Side-chain swaps in a minibinder against a putative transposase

The target is a putative transposase from Candidatus Accumulibacter, or possibly one domain of it. Its site consists of largely hydrophobic strands and the loops around them.

Target sequence: MVLPALDAAADHVFPRLPVRQWVLSVPNRLRYTLQHDPAIETLALRIFVSVVEQALRRSCPAAGADSRIGAVAFIHRFGALLHPHVHFHGIVIEGVFEADASGAASFHESRAPEQTLLDEVQTRIRRRLLRALTRRGVLESEDTETMANWGGFSLDASVRVEGAGRAGLEGLRRTRHPPSRRPLRLGTAPRAHR

Starting binder, 79 residues: MSELTLQPALQALAIAIDLQLQVPPGASPERRRSIEAFREEAKRRARTIKTLEELEQLIEDINSFAQEQEAKTAEEAEQ

Here is the predicted structure of the unmutated complex.
């Protein structure tokens, strides 16, 4: 893996960008279904990644509506015999990428999420997942009428890993570009979802 | 579709390896060595990824290993 250089001559390689870990926990009454139905598990992951992408777009006003995140996601399924646990971990570059007609990309860094954004993201994930499960007959309409009262959804995004930010550049010469926000040529984000 | 560059995902993966494969507090020396060895091997594999299929396989391997480690941590907490 070639780490991003701080030198402008490395325009084909992104500098080290800031990354944030997003962790979604779901209510106990959904965990059995998620653990035993891969299609529902994939659906939940897609919803999670999609809502996070929308939030990052909104936190980056210079980016267009077609911008995409760069992320990898993990599903943690473990549990005692009595209480299975399912957590989704999204390791998400903190910003969005835009591609031009040639497939080259630039990067727009998002602001760190404030609590109001995290609450909104959690609510949107809950709403979309419960509606989707109702449409598939996994939940009944009566169950979804109490969606606002479903305990057990939680979203944490407190862990951030710095990029090659300004603090790392204090000793550098003035020919340096903004390191973690320099636009680079890159295609759309590859793996997290599509 | 697969015209997507791997670079954003590979950068996220490099960080993910460190976040997903942390040595838990109180882990035995043998368990610490096992986690650190897997983490360094995962980093080595990440540097040679050229396709989305290879990326997916490494993510699955990391996910499986991390789940095994979480299970071991739960067992040790019960001791």
């Amino acid at each position: 893996m070639v780490l991003p250089a701080l030198d402008a001559a490395a325009d084909h390689v992104f500098p080290r960008l800031p990354v944030r870990q997003w962790v979604l926990s779901v209510p106990n009454r959904l965990r059995y279904t998620l653990q035993h139905d891969p299609a529902i598990e994939t659906l939940a992951l897609r919803i999670f990644v999609s809502v996070v992408e929308q939030a990052l777009r909104r936190s980056c006003p210079a980016a267009g509506a077609d911008s995409r995140i760069g992320a990898v996601a993990f599903i943690h399924r473990f549990g005692a015999l009595l209480h299975p646990h399912v957590h989704f971990h999204g390791i998400v570059i903190e910003g969005v990428f835009e591609a031009d007609a040639s497939g080259a990309a630039s990067f727009h860094e998002s602001r760190a999420p404030e609590q109001t954004l995290l609450d909104e993201v959690q609510t949107r994930i809950r709403r979309r997942l419960l509606r989707a499960l109702t449409r598939r007959g996994v939940l009944e309409s009566e169950d979804t009428e109490t969606m606002a009262n479903w305990g057990g959804f939680s979203l944490d995004a407190s862990v951030r890993v710095e990029g090659a930010g300004r603090a790392g550049l204090e000793g550098l010469r003035r020919t340096r570009h903004p390191p973690s926000r320099r636009p680079l040529r890159l295609g759309t984000a590859p793996r997290a979802h599509r | 579709m697969s015209e997507l560059t791997l670079q954003p995902a590979l950068q996220a993966l490099a960080i993910a390896i460190d976040l997903q494969l942390q040595v838990p507090p109180g882990a035995s020396p043998e368990r610490r060595r096992s986690i650190e060895a897997f983490r360094e091997e995962a980093k080595r594999r990440a540097r040679t990824i050229k396709t989305l299929e290879e990326l997916e396989q490494l993510i699955e391997d990391i996910n499986s290993f991390a789940q095994e480690q979480e299970a071991k941590t739960a067992e040790e907490a019960e001791q």

The binder's first helix lies against target V19, A71, F74, I91, F97 and V161, while its third helix follows the target from V72 to F78. All structures and outcomes here are computed predictions about the interface, with no experiment behind them.

1. With R47W, the binder is predicted to bind the target far less avidly. Binder R47, in the second helix, has no lasting target contact, and tryptophan only grazes target L6. The binder adopts a different pose, which these sparse contacts do not explain. The starting design is retained.

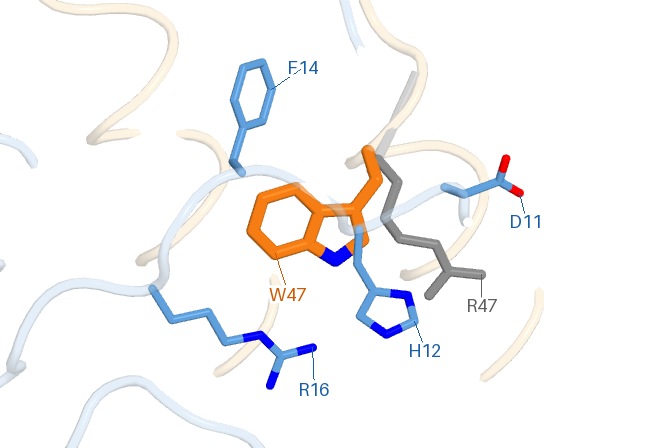
R47W near target D11, H12, F14 and R16 (blue), with the old side chain gray, the new one orange and the old binder laid onto the new pose. Throughout, dashed lines are the polar contacts of just the one model drawn; the text goes by what most predictions agree on, which may be fewer bonds.

2. Provided P8A is present, the binder's hold is expected to tighten. Proline and alanine both rest against target F97 from the first helix. Alanine restores a backbone NH and suits a helix, so the gain may come from backbone geometry and the accompanying shift in pose. The swap is carried forward.

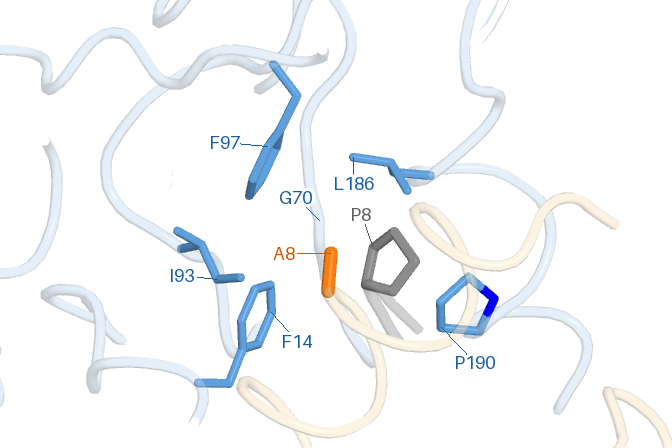
P8A with target F14, G70, I93 and F97.

3. Assessed with Q11Y, the binder outperforms the best design so far in the prediction. Glutamine, in the first helix, touches target F14 and hydrogen-bonds to the backbone of P15 and L17. Tyrosine gives up the P15 bond, keeps the other, and lies against target F14, L17, V19 and I93. Its ring probably covers this hydrophobic patch more fully. The swap is kept.

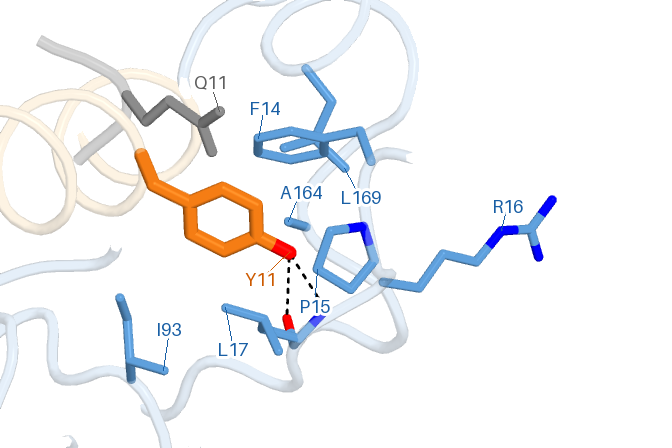
Q11Y among target F14, P15, L17 and I93.

4. If L19K goes ahead, the best design so far is expected to be roughly matched. Lysine meets target I91 and V161 as leucine does, presumably through its hydrocarbon stem. Binder M1 and L4 gain contacts while binder N63 loses its packing against target I75. The swap is not adopted.

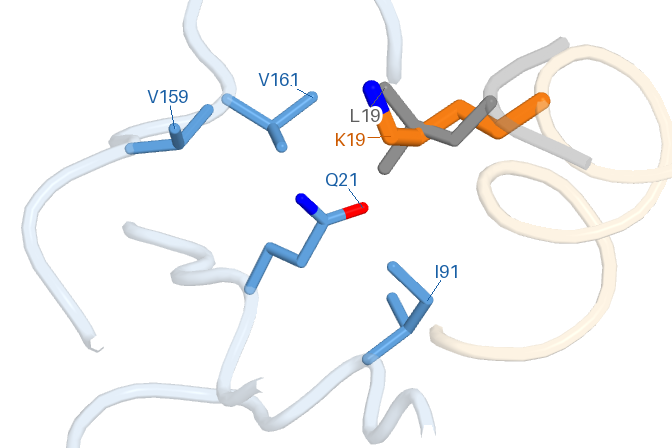
L19K beside target Q21, I91, V159 and V161.

5. N63A leaves the predicted hold looser than that of the best design so far. Asparagine, in the third helix, sits against target F74 and I75 and hydrogen-bonds to the I75 backbone, whereas alanine scarcely reaches I75. Binder Q67 and E70 also lose their bonds to target I75 and H76, suggesting that asparagine positions this stretch of helix. N63 stays.

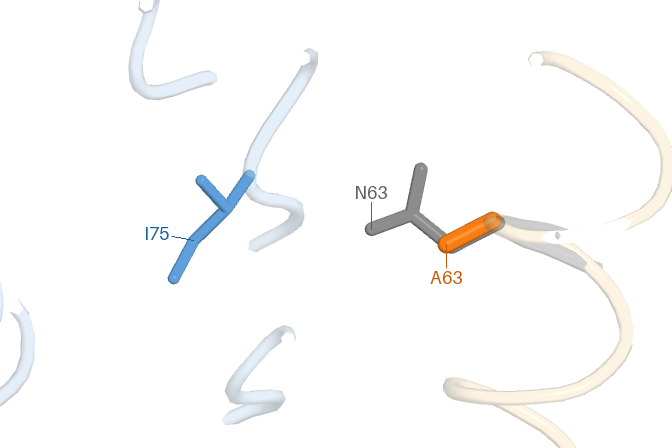
N63A beside target I75, with the old binder laid onto the new pose.

6. With N63F, the modelled binder may well bind far less avidly. Phenylalanine keeps contact with target F74 and reaches P183, but its ring cannot supply the hydrogen bond to the I75 backbone. The first helix loses contacts too, including the bond from binder Q20 to target H76. Added bulk seems a poor substitute for the polar link, and the candidate is dropped.

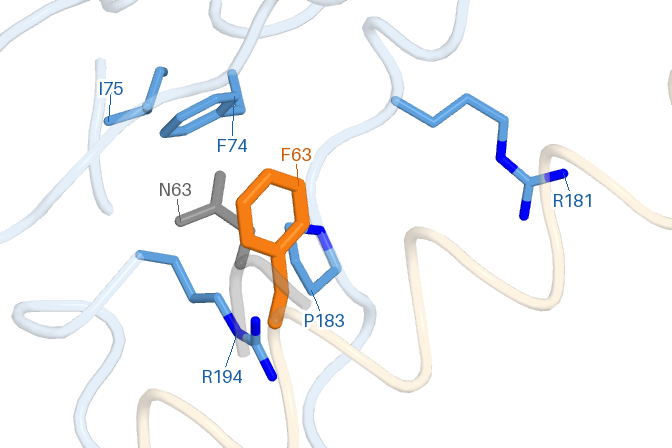
N63F with target F74, I75 and P183.

7. Provided A46Q is present, the computed hold stays about the same. Neither alanine nor glutamine makes a persistent target contact from this second-helix position, which fits the neutral result. Alanine is retained.

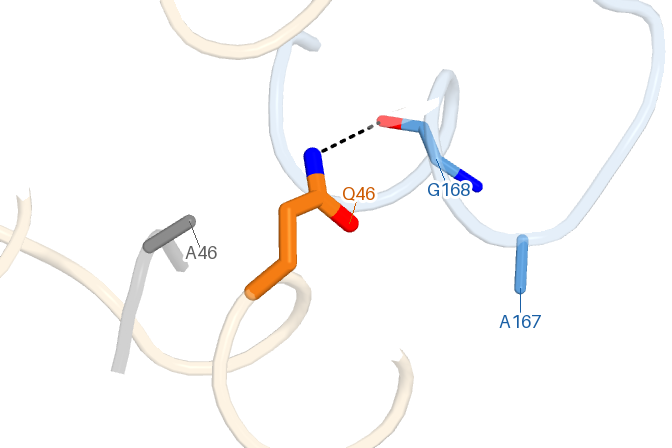
A46Q with target A167 and G168.

8. Assessed with A12F, the binder is predicted to fall far short of the best design so far. Alanine in the first helix fits against target A71; with phenylalanine, the binder cannot be placed reliably. The likely cause is too little room for a ring against the strand. A12 stays.

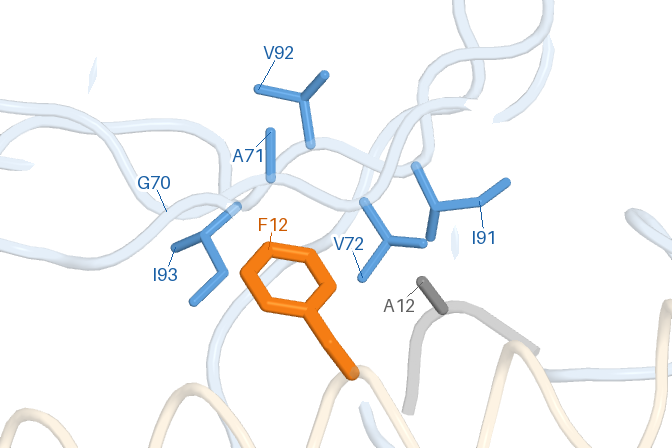
A12F with target A71, V72, I91 and I93.

9. If L13I goes ahead, the best design so far is expected to remain the better binder. Both isomers only brush target V72 and F74. Elsewhere, binder A12, T73 and A74 lose contact with target A71, L82 and F78, respectively. Isoleucine branches closer to the backbone and may alter how the helices sit. Leucine is kept.

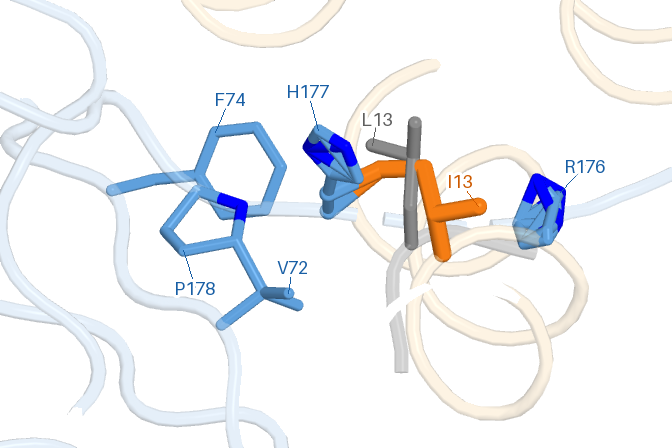
L13I near target V72, F74 and H177.

10. A16P leaves the predicted hold far looser. Binder A16 nestles against target F74 and I91, while the proline candidate has no dependable pose. Proline lacks the backbone NH needed within a helix and probably distorts the first helix where it crosses the strands. The swap is discarded.

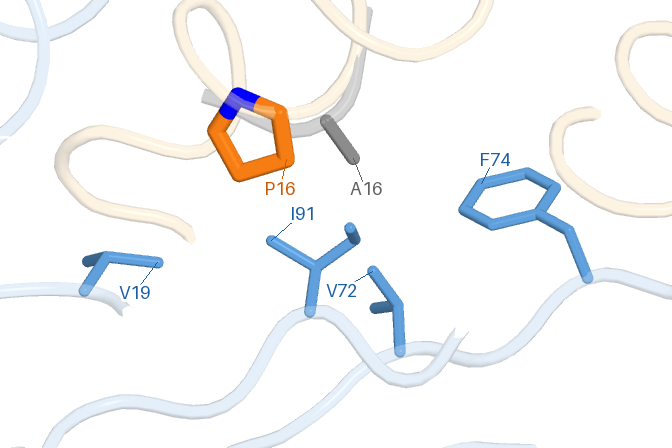
A16P with target V19, V72, F74 and I91, the variant laid onto the earlier design's pose.

11. With I15R, the binder is expected to bind far less avidly. Isoleucine, in the first helix, covers target V19, I91 and V161. Arginine keeps the valines, loses I91 and brings its positive charge near target R16, so repulsion is a plausible cause. Binder N63 and E70 also lose contact with target F74 and H76. I15 stays.

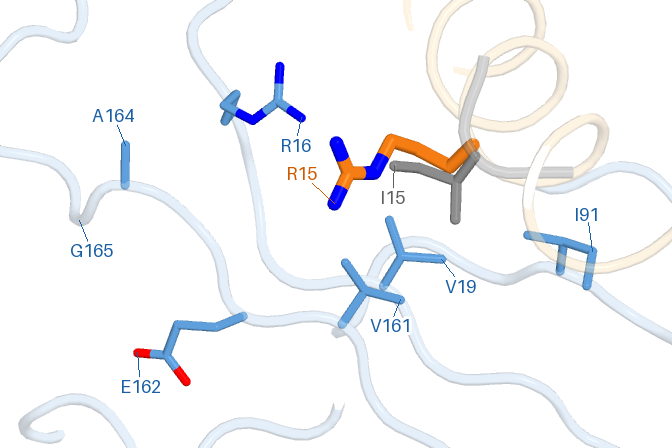
I15R among target R16, V19, I91 and V161.

12. Provided N63V is present, the hold is predicted to loosen. Valine still touches target F74 but loses both the packing and the hydrogen bond at I75, and binder Q67 and E70 again lose their bonds to target I75 and H76. Alanine, phenylalanine and valine all lack asparagine's side-chain amide, which points to its hydrogen bond as the important feature. Asparagine is retained.

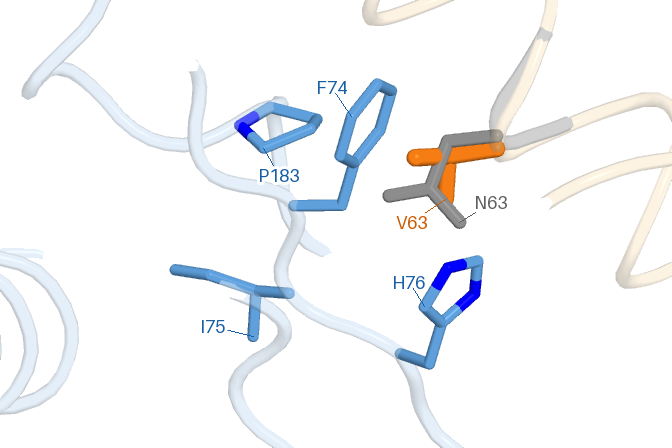
N63V with target F74, I75 and H76, the old binder laid onto the new pose.

13. Assessed with I15W, the modelled binder performs much like the best design so far. Tryptophan keeps target V19 and V161 and exchanges I91 for E162, G163 and G165. Binder L4 and Q7 gain contacts, though binder E3 approaches the like-charged target D11. This tolerance of bulk suggests that arginine's difficulty here is its charge. The swap is not taken up.

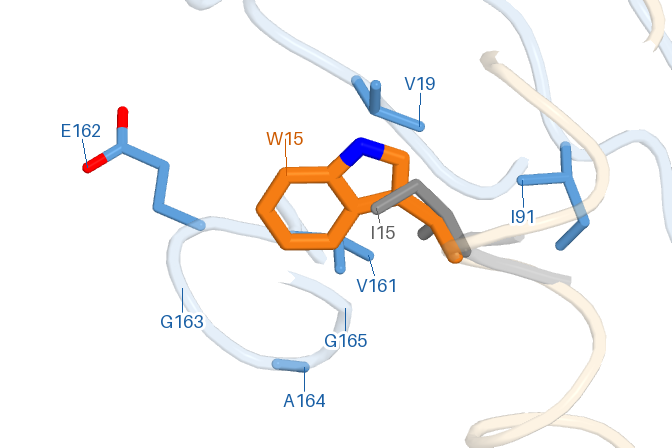
I15W with target V19, V161, E162, G163 and G165.

14. If L4R goes ahead, the best design so far is predicted to be much the better binder. Leucine, early in the first helix, leans on target L6, whereas arginine finds no stable partner. Binder Q67, T73 and A74 in the third helix lose contacts as well, so the leucine may help seat the whole binder. L4 stays.

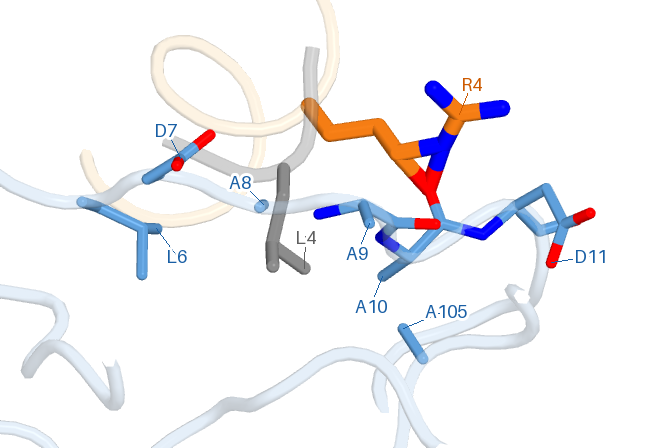
L4R near target L6, D7, D11 and A105.

15. L10I leaves the computed hold about as it was. Neither side chain engages the target steadily from this first-helix position. Binder Q7 and A8 gain contact with target F14 as the pose shifts, without clear benefit, and leucine is retained.

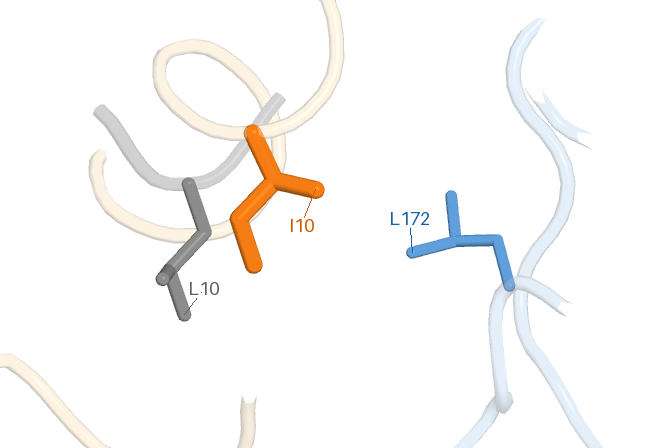
L10I with target L172.

16. With A9N, the binder is predicted to bind more avidly. Alanine, in the first helix, only skims target A71 and V72. Asparagine reaches far enough to hydrogen-bond to the A71 backbone, probably adding a polar anchor beside the hydrophobic contacts. The swap is carried forward.

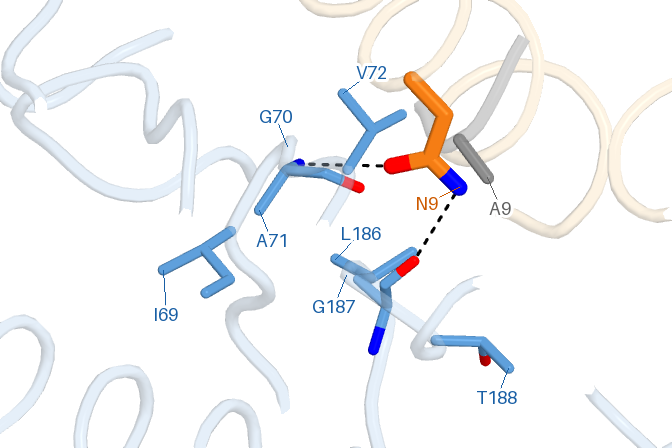
A9N beside target I69, G70, A71 and V72.

17. Provided the reversal Y11Q is present, the hold is expected to loosen. Glutamine bonds to the backbone of target P15 and L17 and still touches I93, but gives up tyrosine's packing against F14, L17 and L169. The swap in both directions thus suggests that the ring is worth more than the extra hydrogen bond. Tyrosine stays.

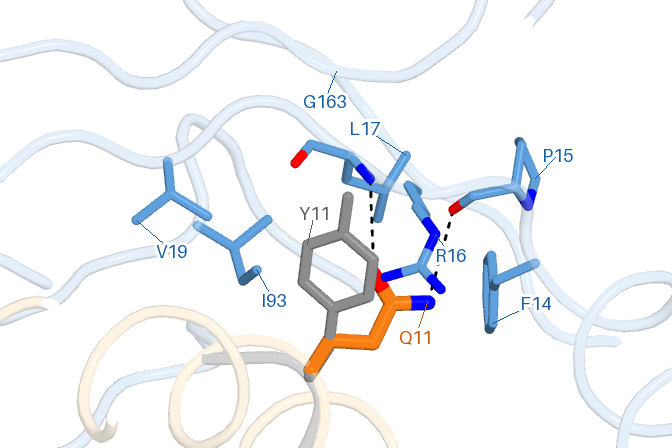
Y11Q among target F14, P15, L17 and I93.

The best design overall carries P8A, A9N and Q11Y. It is predicted to bind far better than the starting design, and its interface is modelled with confidence.

Final binder: MSELTLQANLYALAIAIDLQLQVPPGASPERRRSIEAFREEAKRRARTIKTLEELEQLIEDINSFAQEQEAKTAEEAEQ

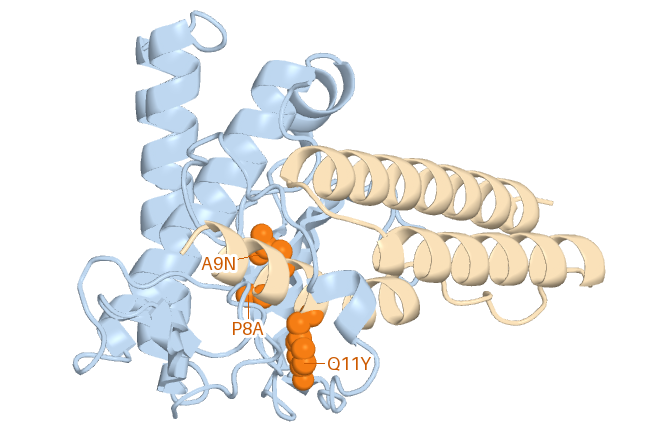
The final complex, with the target pale blue, the binder pale orange and the side chains changed by P8A, A9N and Q11Y as orange spheres.

The predictions favor a first helix that fits the target's hydrophobic surface closely and also bonds to its backbone. On the binder, that means leucine at 4, alanine at 8, asparagine at 9 for the backbone of target A71, and tyrosine at 11 for the patch around target F14, L17 and I93. Alanine suits binder positions 12 and 16, close against the strands. Position 15 accepts hydrophobic side chains as different as isoleucine and tryptophan, and 19 tolerates lysine.

In the third helix, the predictions favor asparagine at 63, bonded to the backbone of target I75, with binder I59 and I62 covering target F74 and binder Q67 and E70 extending the polar contacts. They disfavor nonpolar replacements at 63, arginine at 4 or 15, a bulky ring at 12 and proline at 16. Isoleucine at 13 and tryptophan at 47 are also predicted to weaken binding, although both hardly touch the target.